The target is a DUF3168 domain-containing protein from Rhizomicrobium.

Target sequence: MTAPSWALQRAIFAALSADAAVTALIGTRIYDGVPAAAPLPYLVLGESEERDASSDTPATRHALRLTIWSRGGGTREVKEIAGAVIAVLHGAALTLSGHRLIDLAFTSAEYGRQSNGTATRAVLRFSAFTEPF

Starting minibinder sequence: SSYLSSLLWTLLMMMEDDEKGQEFYERMMKAMEEGDEEEIFKVLDEIKAEGPDTPDFREAYDAFLAALKEELA

Computed backbone of the complex, before any changes:
Amino acid sequence: MTAPSWALQRAIFAALSADAAVTALIGTRIYDGVPAAAPLPYLVLGESEERDASSDTPATRHALRLTIWSRGGGTREVKEIAGAVIAVLHGAALTLSGHRLIDLAFTSAEYGRQSNGTATRAVLRFSAFTEPF
Amino acid sequence: SSYLSSLLWTLLMMMEDDEKGQEFYERMMKAMEEGDEEEIFKVLDEIKAEGPDTPDFREAYDAFLAALKEELA
């Protein structure tokens, strides 16, 4: 059985990679950690926190942090990418291997830029619940 | 390194079989940590054989292989 975190990451990757608005902005530059020398813009999906959320049945709560890095000079590009990503993921009915996605919800966004002005960052937070089947 | 692991992760997110993709990730990470070059290239060959025949997968595979060879040099 696939781990719930792997299944969720795979489903998110597939959803973002299939979306025309997202791919027009970042292509398939989606990573689980910041790759050295990767061209901007890109999205980092790799950070998450998993907690047991079992009650009558086994369940996992995922706290996801998606980080978008874009070129400097302002927040317009990173906000465009963030908007496209939220549109794909918030409330999405994704298919996971070996797991059921109960809920996937956008919870917050934070925007900023590097002090040297070379890059702009968005941190998007999502909450997800999954159950094995 | 996190660079290699990130390129590997992206490559394996493109696999059609989620269980195989997760298995390949775990095997490759272990092999790289142990410096087991025979296992590294064995897993790499298996990933290529099991992966989709798409330009995106081919590009991701080549990027990982190039970075891996540079690290091993």
């Amino acid at each position: 059985m696939t781990a719930p975190s792997w299944a969720l990451q795979r489903a998110i990757f597939a959803a973002l990679s299939a979306d025309a608005a997202v791919t027009a902005l970042i292509g398939t530059r989606i990573y689980d950690g910041v790759p050295a020398a990767a061209p901007l813009p890109y999205l980092v999906l790799g950070e998450s926190e998993e907690r047991d959320a079992s009650s009558d049945t086994p369940a996992t709560r995922h706290a996801l942090r998606l980080t978008i890095w874009s070129r400097g000079g302002g927040t317009r590009e990173v906000k465009e990418i963030a908007g496209a990503v939220i549109a794909v993921l918030h409330g999405a009915a994704l298919t996971l291997s070996g797991h059921r996605l109960i809920d996937l919800a956008f919870t917050s966004a934070e925007y900023g830029r590097q002090s040297n002005g070379t890059a702009t960052r968005a941190v998007l937070r999502f909450s997800a619940f999954t159950e094995p089947f | 390194s996190s660079y290699l692991s990130s390129l590997l992760w992206t490559l394996l997110m493109m696999m059609e079989d989620d269980e195989k993709g997760q298995e390949f990730y775990e095997r490759m990470m272990k092999a790289m940590e142990e410096g087991d070059e025979e296992e590294i290239f064995k897993v790499l060959d298996e990933i290529k054989a099991e992966g989709p025949d798409t330009p995106d997968f081919r590009e991701a595979y080549d990027a990982f292989l190039a970075a891996l060879k540079e690290e091993l040099a």

All structures and binding effects described here are computed, not measured.

## Round 1: Gly21

The first replacement is alanine in place of Gly21, which lies in the binder's second helix and grazes the target's Trp6. It is predicted to destabilize the complex. Ala21 brushes the target's Trp6 and Arg10, and nearby contacts shift: new hydrogen bonds form, but the binder's Leu12 leaves Trp6 and its Glu19 releases the target's Met1 backbone. Even a methyl group may crowd this spot, so the starting design remains the template, the best so far.

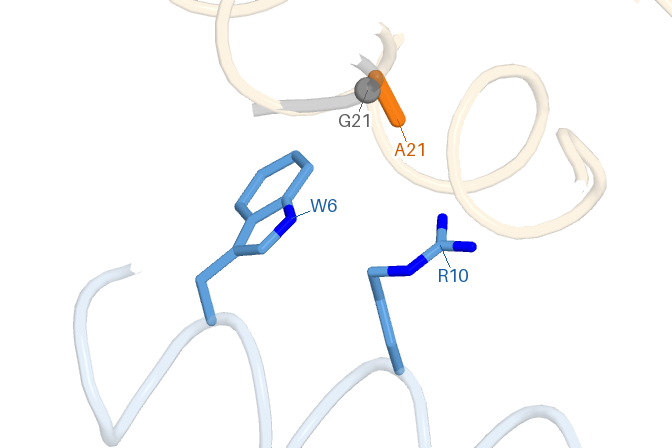
Alanine in place of Gly21 near Trp6 and Arg10, with the old side chain gray, the new one orange and target residues blue. These views use one predicted model apiece and draw its polar contacts as dashes; the text goes by what most predictions agree on, which may be fewer bonds.

## Round 2: Met14

Phenylalanine goes in place of Met14, a residue of the binder's first helix that rests against the target's Phe13. The result is a large predicted loss, and the binder can no longer be placed reliably. A rigid ring may fit less readily beside Phe13 than flexible methionine does.

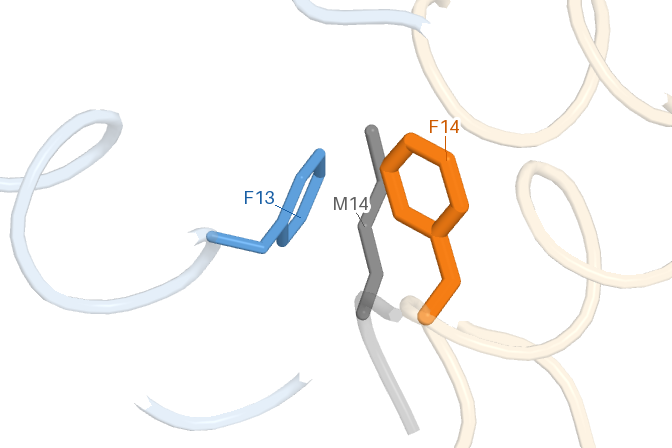
Phenylalanine in place of Met14, with the target's Phe13.

## Round 3: Ser6

The binder's Ser6, in the first helix, hydrogen-bonds to the target's Asp32 and the backbone of its Gly33. Arginine in place of Ser6 is predicted to destabilize the complex greatly. No dependable binding arrangement emerges. Although arginine could in principle pair with Asp32, it is probably too long for a site where serine sits so close to the target's backbone.

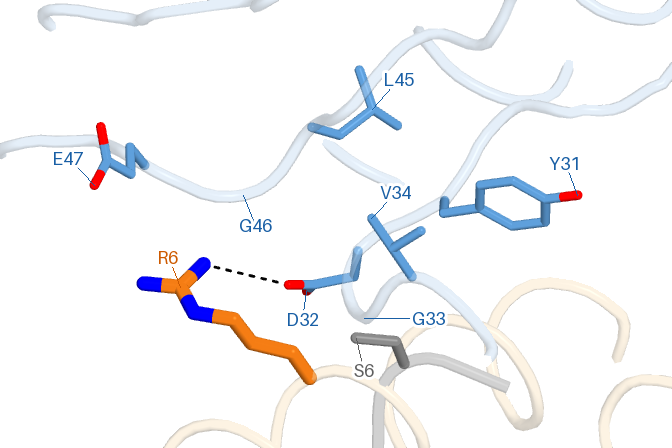
Arginine in place of Ser6, beside the target's Tyr31, Asp32, Gly33 and Val34.

## Round 4: Thr10

Next comes tryptophan in place of Thr10, a first-helix residue that touches the target's Phe13 and hydrogen-bonds to the backbone of its Ile30. A large loss is predicted, with the binder's position left uncertain. Threonine offers both a methyl group and a hydroxyl in little space, and the bulky indole probably cannot do either job there.

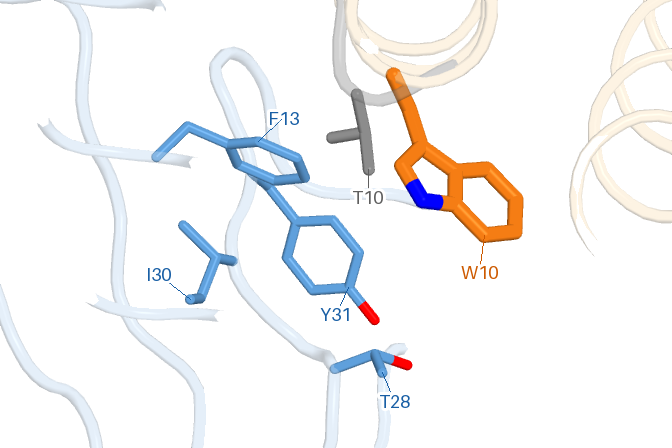
Tryptophan in place of Thr10, among the target's Phe13, Thr28, Ile30 and Tyr31.

## Round 5: Tyr3

Near the start of the binder's first helix, Tyr3 leans on the target's Pro35. Glutamate in place of Tyr3 gives a predicted gain. Glu3 only skims the target's Ala36 and Ala37, so its contacts do not explain the improvement. One possibility is that the negative charge suits the helix's amino-terminal end, where backbone NH groups lack partners. This design becomes the template, and Glu3 is carried forward.

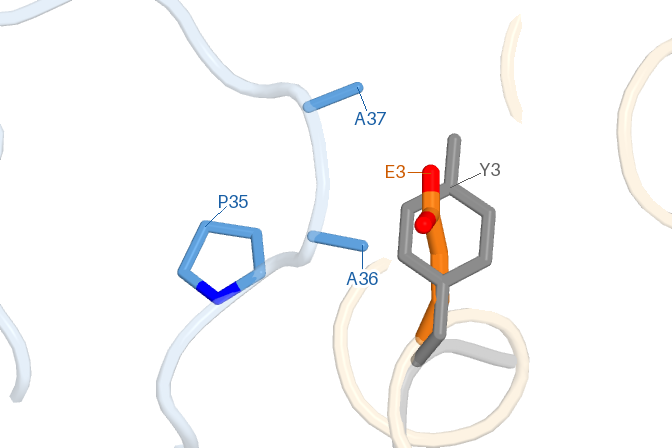
Glutamate in place of Tyr3, with the target's Pro35, Ala36 and Ala37.

## Round 6: Ser5

This round puts tryptophan in place of Ser5, a first-helix residue in faint contact with the target's Asp32. It is predicted to destabilize the complex severely. Trp5 finds no lasting partner on the target, so a large hydrophobic surface seems to be added with nothing to cover it. The contacts alone do not account for so large a loss.

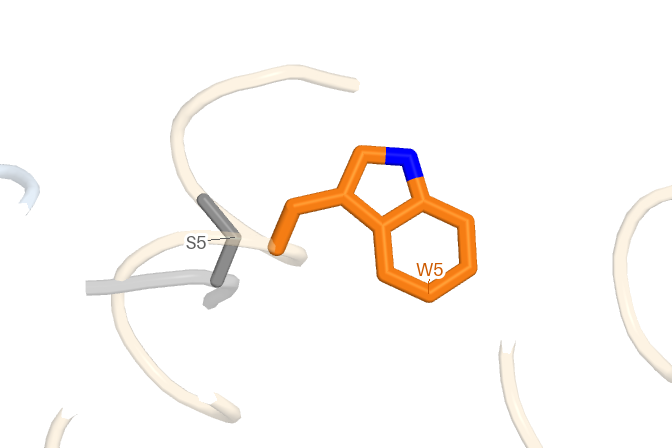
Tryptophan in place of Ser5, with no target residue close enough to be drawn.

## Round 7: Gln22

In the binder's second helix, Gln22 lies against the target's Trp6 and hydrogen-bonds to the backbone of its Ala3. With tyrosine in place of Gln22, the predicted loss is large. The model cannot settle how the proteins meet. Tyrosine's hydroxyl sits at the far end of a stiff ring, and probably cannot reach the backbone the way glutamine's amide does.

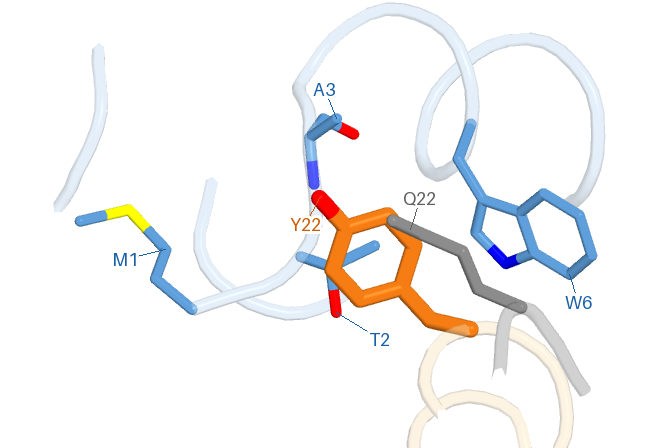
Tyrosine in place of Gln22, near the target's Met1, Thr2, Ala3 and Trp6.

## Round 8: Ser5

The binder's Ser5, with its light touch on the target's Asp32, is changed again, now with valine in place of Ser5. This brings a large predicted loss. Val5 makes no consistent contact. The binder's Gln22 gains contact with the target's Ala3, but its Trp9 and Thr10 both leave the target's Phe13, and Trp9 also leaves Ile30. Since valine and tryptophan both fare badly, the position may need a small polar residue.

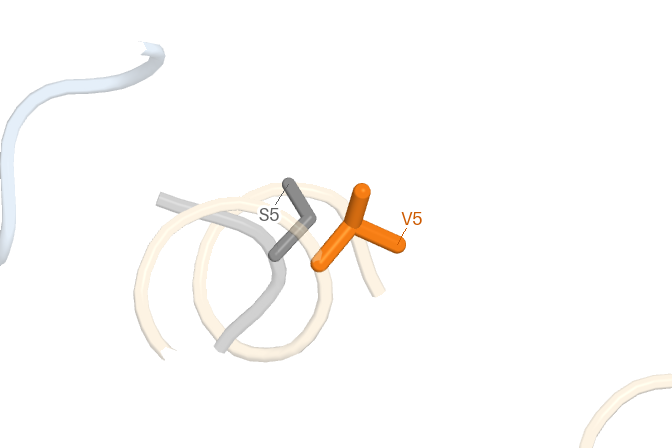
Valine in place of Ser5, with no target residue near enough to show.

## Round 9: Ser6

Aspartate in place of Ser6 alters the binder residue that hydrogen-bonds to the target's Asp32 and Gly33. The complex is predicted to be strongly destabilized. Asp6 keeps the bond to the Gly33 backbone and nestles against that residue, but brings its negative charge close to Asp32. The binder's Trp9 and Thr10 also lose their hold on the target's Ile30. Repulsion is the likely cause, and together with the arginine result it points to a small, neutral hydrogen-bond donor here.

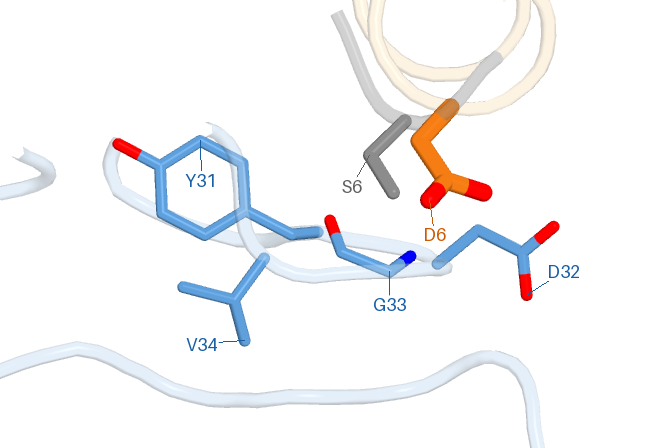
Aspartate in place of Ser6, with the target's Tyr31, Asp32, Gly33 and Val34.

## Round 10: Met14

Here the replacement is tryptophan in place of Met14, the binder residue resting on the target's Phe13. The outcome is a predicted loss. Trp14 keeps Phe13 and reaches the target's Thr28, but the binder's Ser6, Thr10 and Met13 lose contacts with the target's Asp32, Phe13 and Gln9, respectively. A ring here may nudge the first helix out of position. Size alone is not the explanation, because the smaller phenylalanine does worse.

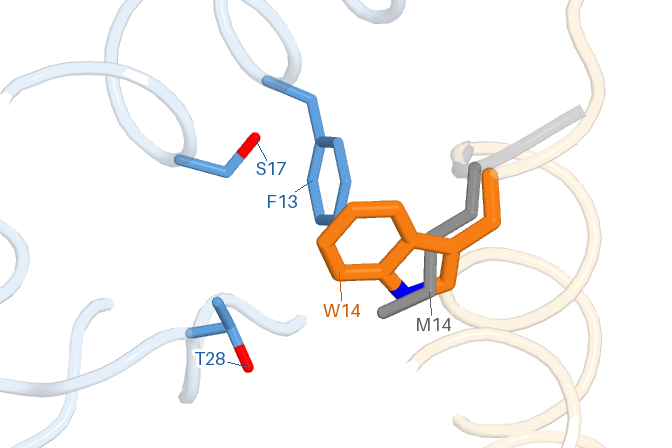
Tryptophan in place of Met14, with the target's Phe13, Ser17 and Thr28.

## Round 11: Met15

Met15 sits in the loop after the binder's first helix, where its backbone hydrogen-bonds to the target's Arg10. Glutamate in place of Met15 is predicted to destabilize the complex sharply, leaving no trustworthy model of the bound state. An acid near arginine might seem attractive, but the existing bond uses the main chain. Methionine's side chain may help hold the loop in the shape that bond needs.

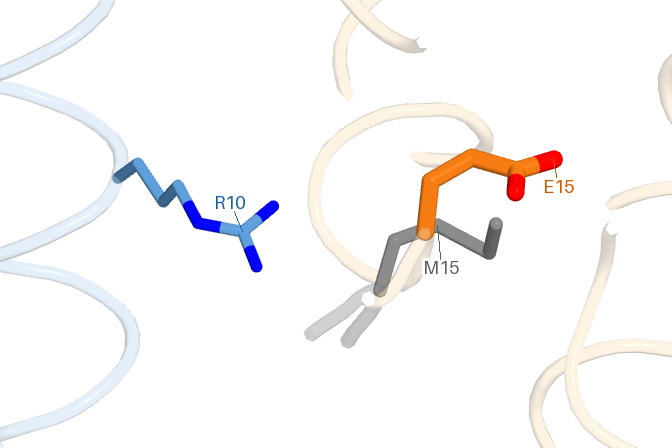
Glutamate in place of Met15, with the target's Arg10.

## Round 12: Glu19

Leucine goes in place of Glu19, which reaches from the binder's second helix to hydrogen-bond with the backbone of the target's Met1. The prediction is a large loss, and the docking becomes uncertain. Leucine's side chain cannot form hydrogen bonds, so the replacement probably removes a tether to the target's amino terminus.

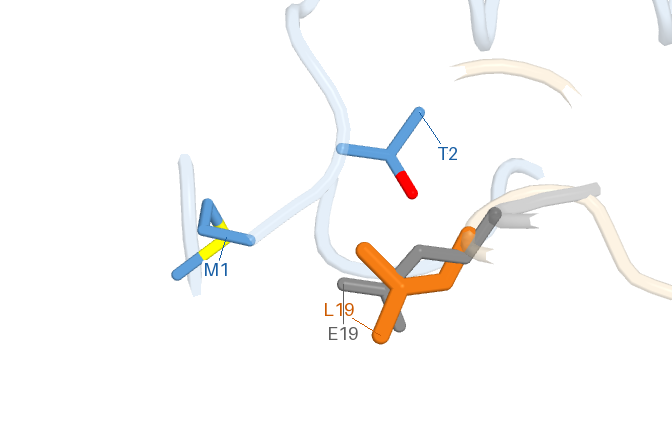
Leucine in place of Glu19, with the target's Met1 and Thr2.

## Round 13: Leu7

Leu7, in the binder's first helix, just brushes the target's Tyr31. Valine in place of Leu7 is predicted to destabilize the complex. Val7 has no persistent target contact, and a backbone hydrogen bond from the binder's Glu16 to the target's Arg10 disappears. The shorter side chain may simply fall short of Tyr31.

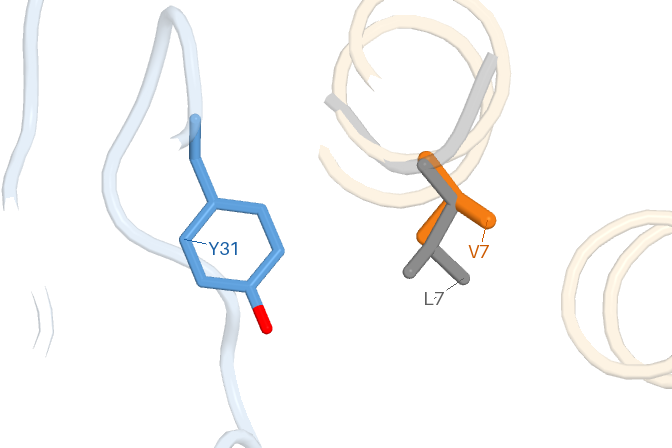
Valine in place of Leu7, with the target's Tyr31.

## Round 14: Ser6

Arginine in place of Ser6 returns, now in the template carrying Glu3, where the binder's serine still bonds to the target's Asp32 and Gly33. As before, a large loss is predicted, and the binder finds no well-defined position. The repeat supports the inference that an opposite charge cannot make up for excess length here.

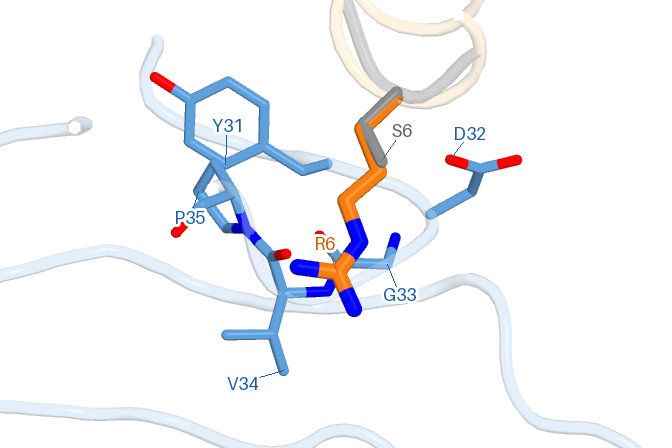
Arginine in place of Ser6, laid onto the earlier design's pose beside the target's Tyr31 through Pro35.

## Round 15: Leu12

The binder's Leu12, in the first helix, sits against the target's Trp6. Phenylalanine in place of Leu12 produces a large predicted loss. The modelled complex is too uncertain to read contacts from. Both side chains are hydrophobic, so the difficulty is probably shape, with a flat ring fitting poorly in the space leucine fills.

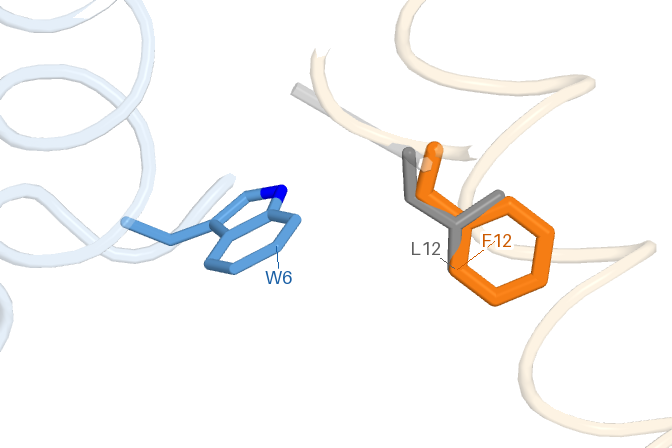
Phenylalanine in place of Leu12, with the target's Trp6.

## Round 16: Leu7

This time alanine goes in place of Leu7, the binder residue that grazes the target's Tyr31. A loss is predicted. Ala7 makes no regular contact with the target, although the binder's Glu3 settles against the target's Ala36. Alanine favors helices and valine does not, yet both lose, which suggests that leucine's length is what matters.

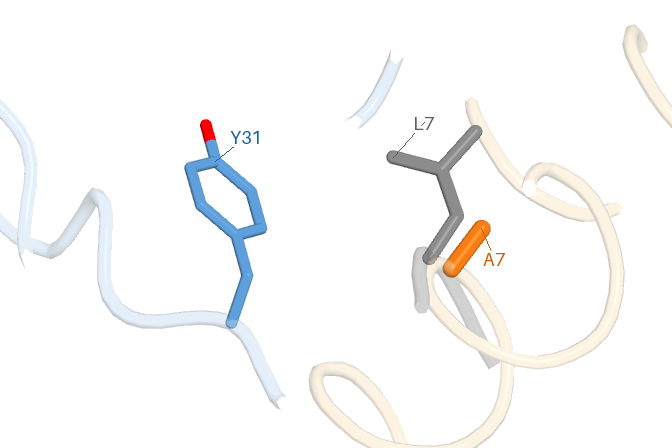
Alanine in place of Leu7, with the target's Tyr31.

## Round 17: Met15

Aspartate in place of Met15 changes the binder loop residue whose backbone bonds to the target's Arg10. It is predicted to destabilize the complex greatly, and no convincing bound arrangement is found. Both acids give the same result, so this loop may need a hydrophobic side chain, or may tolerate no more negative charge beside the binder's Glu16, Asp17 and Asp18.

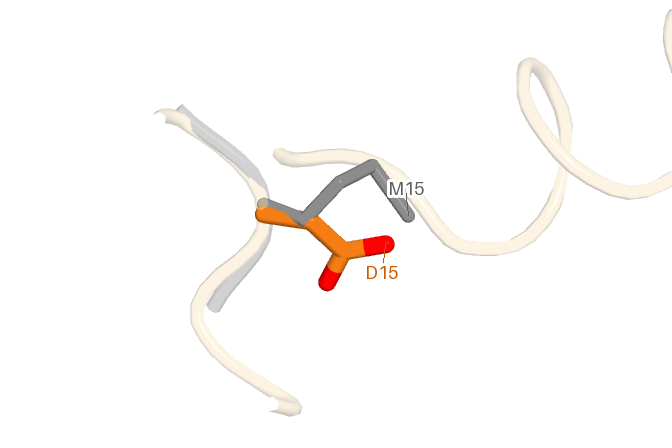
Aspartate in place of Met15, with no target residue close enough to appear.

## Round 18: Asp56

In the binder's fourth helix, Asp56 makes only glancing contact with the target's Thr28. Glycine in place of Asp56 leads to a large predicted loss. Gly56 has no stable target contact, and the binder's Glu16 loses its backbone bond to the target's Arg10. These small changes hardly explain the outcome; glycine's flexibility may instead loosen the helix and the binder's fold.

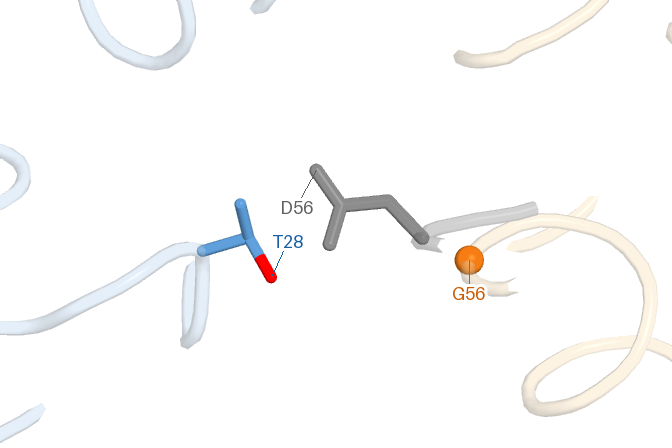
Glycine in place of Asp56, with the target's Thr28.

## Round 19: Asp18

The binder's Asp18, in the second helix, lies against the target's Arg10 and Ser97, forms a salt bridge with Arg10, and hydrogen-bonds through its backbone to the target's Trp6. Valine in place of Asp18 is predicted to stabilize the complex. Val18 keeps the backbone bond and the packing, and the binder's Glu3 gains contact with the target's Ala36. The salt bridge goes, as does the bond from the binder's Glu16 to Arg10. Valine may suit the hydrocarbon part of Arg10 while avoiding the cost of stripping water from a carboxylate. This design becomes the template.

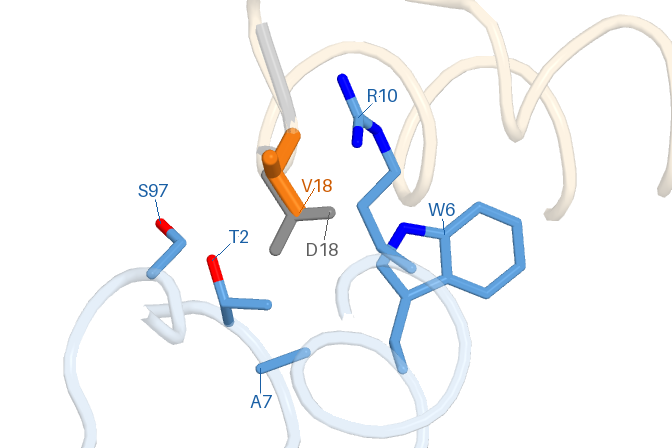
Valine in place of Asp18, among the target's Thr2, Trp6, Ala7, Arg10 and Ser97.

## What the predictions favor

The best design overall carries glutamate in place of Tyr3 and valine in place of Asp18. It shows a large predicted gain over the start, and its interface is modelled with confidence.

Final sequence: SSELSSLLWTLLMMMEDVEKGQEFYERMMKAMEEGDEEEIFKVLDEIKAEGPDTPDFREAYDAFLAALKEELA

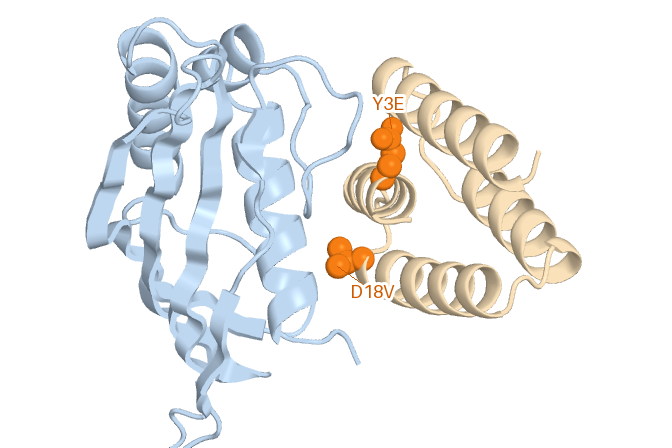
The final complex, with the target pale blue, the binder pale orange, and the changed side chains, Glu3 and Val18, as orange spheres.

The modelled interface centers on the target's Trp6, Gln9, Arg10 and Phe13. The binder's Met13 touches all of these, while its Trp9 hydrogen-bonds to Gln9 and extends across to the target's Ile30, Tyr31, Asp32 and Leu45. The binder's Tyr25 helps cover Trp6. These binder residues are never replaced, so the case for them rests on their contacts.

Around this center, the predictions favor non-aromatic hydrophobic side chains on the binder: leucine at 7 and 12, methionine at 14 and 15, and valine at 18, beside the target's Arg10. They also favor polar groups that reach the target's backbone, with Ser6 bonding to Gly33, Thr10 to Ile30, Glu19 to Met1, Gln22 to Ala3 and, in the final model, Glu3 to Ala36. The binder's Ser5, Gly21 and Asp56 are best kept despite their slight contacts.

The predictions argue against aromatic rings at binder positions 5, 10, 12, 14 and 22, shorter side chains at 7, acids at 15, and either charge at 6. What this target appears to reward is close packing and well-placed hydrogen bonds, more than added bulk or opposite charges.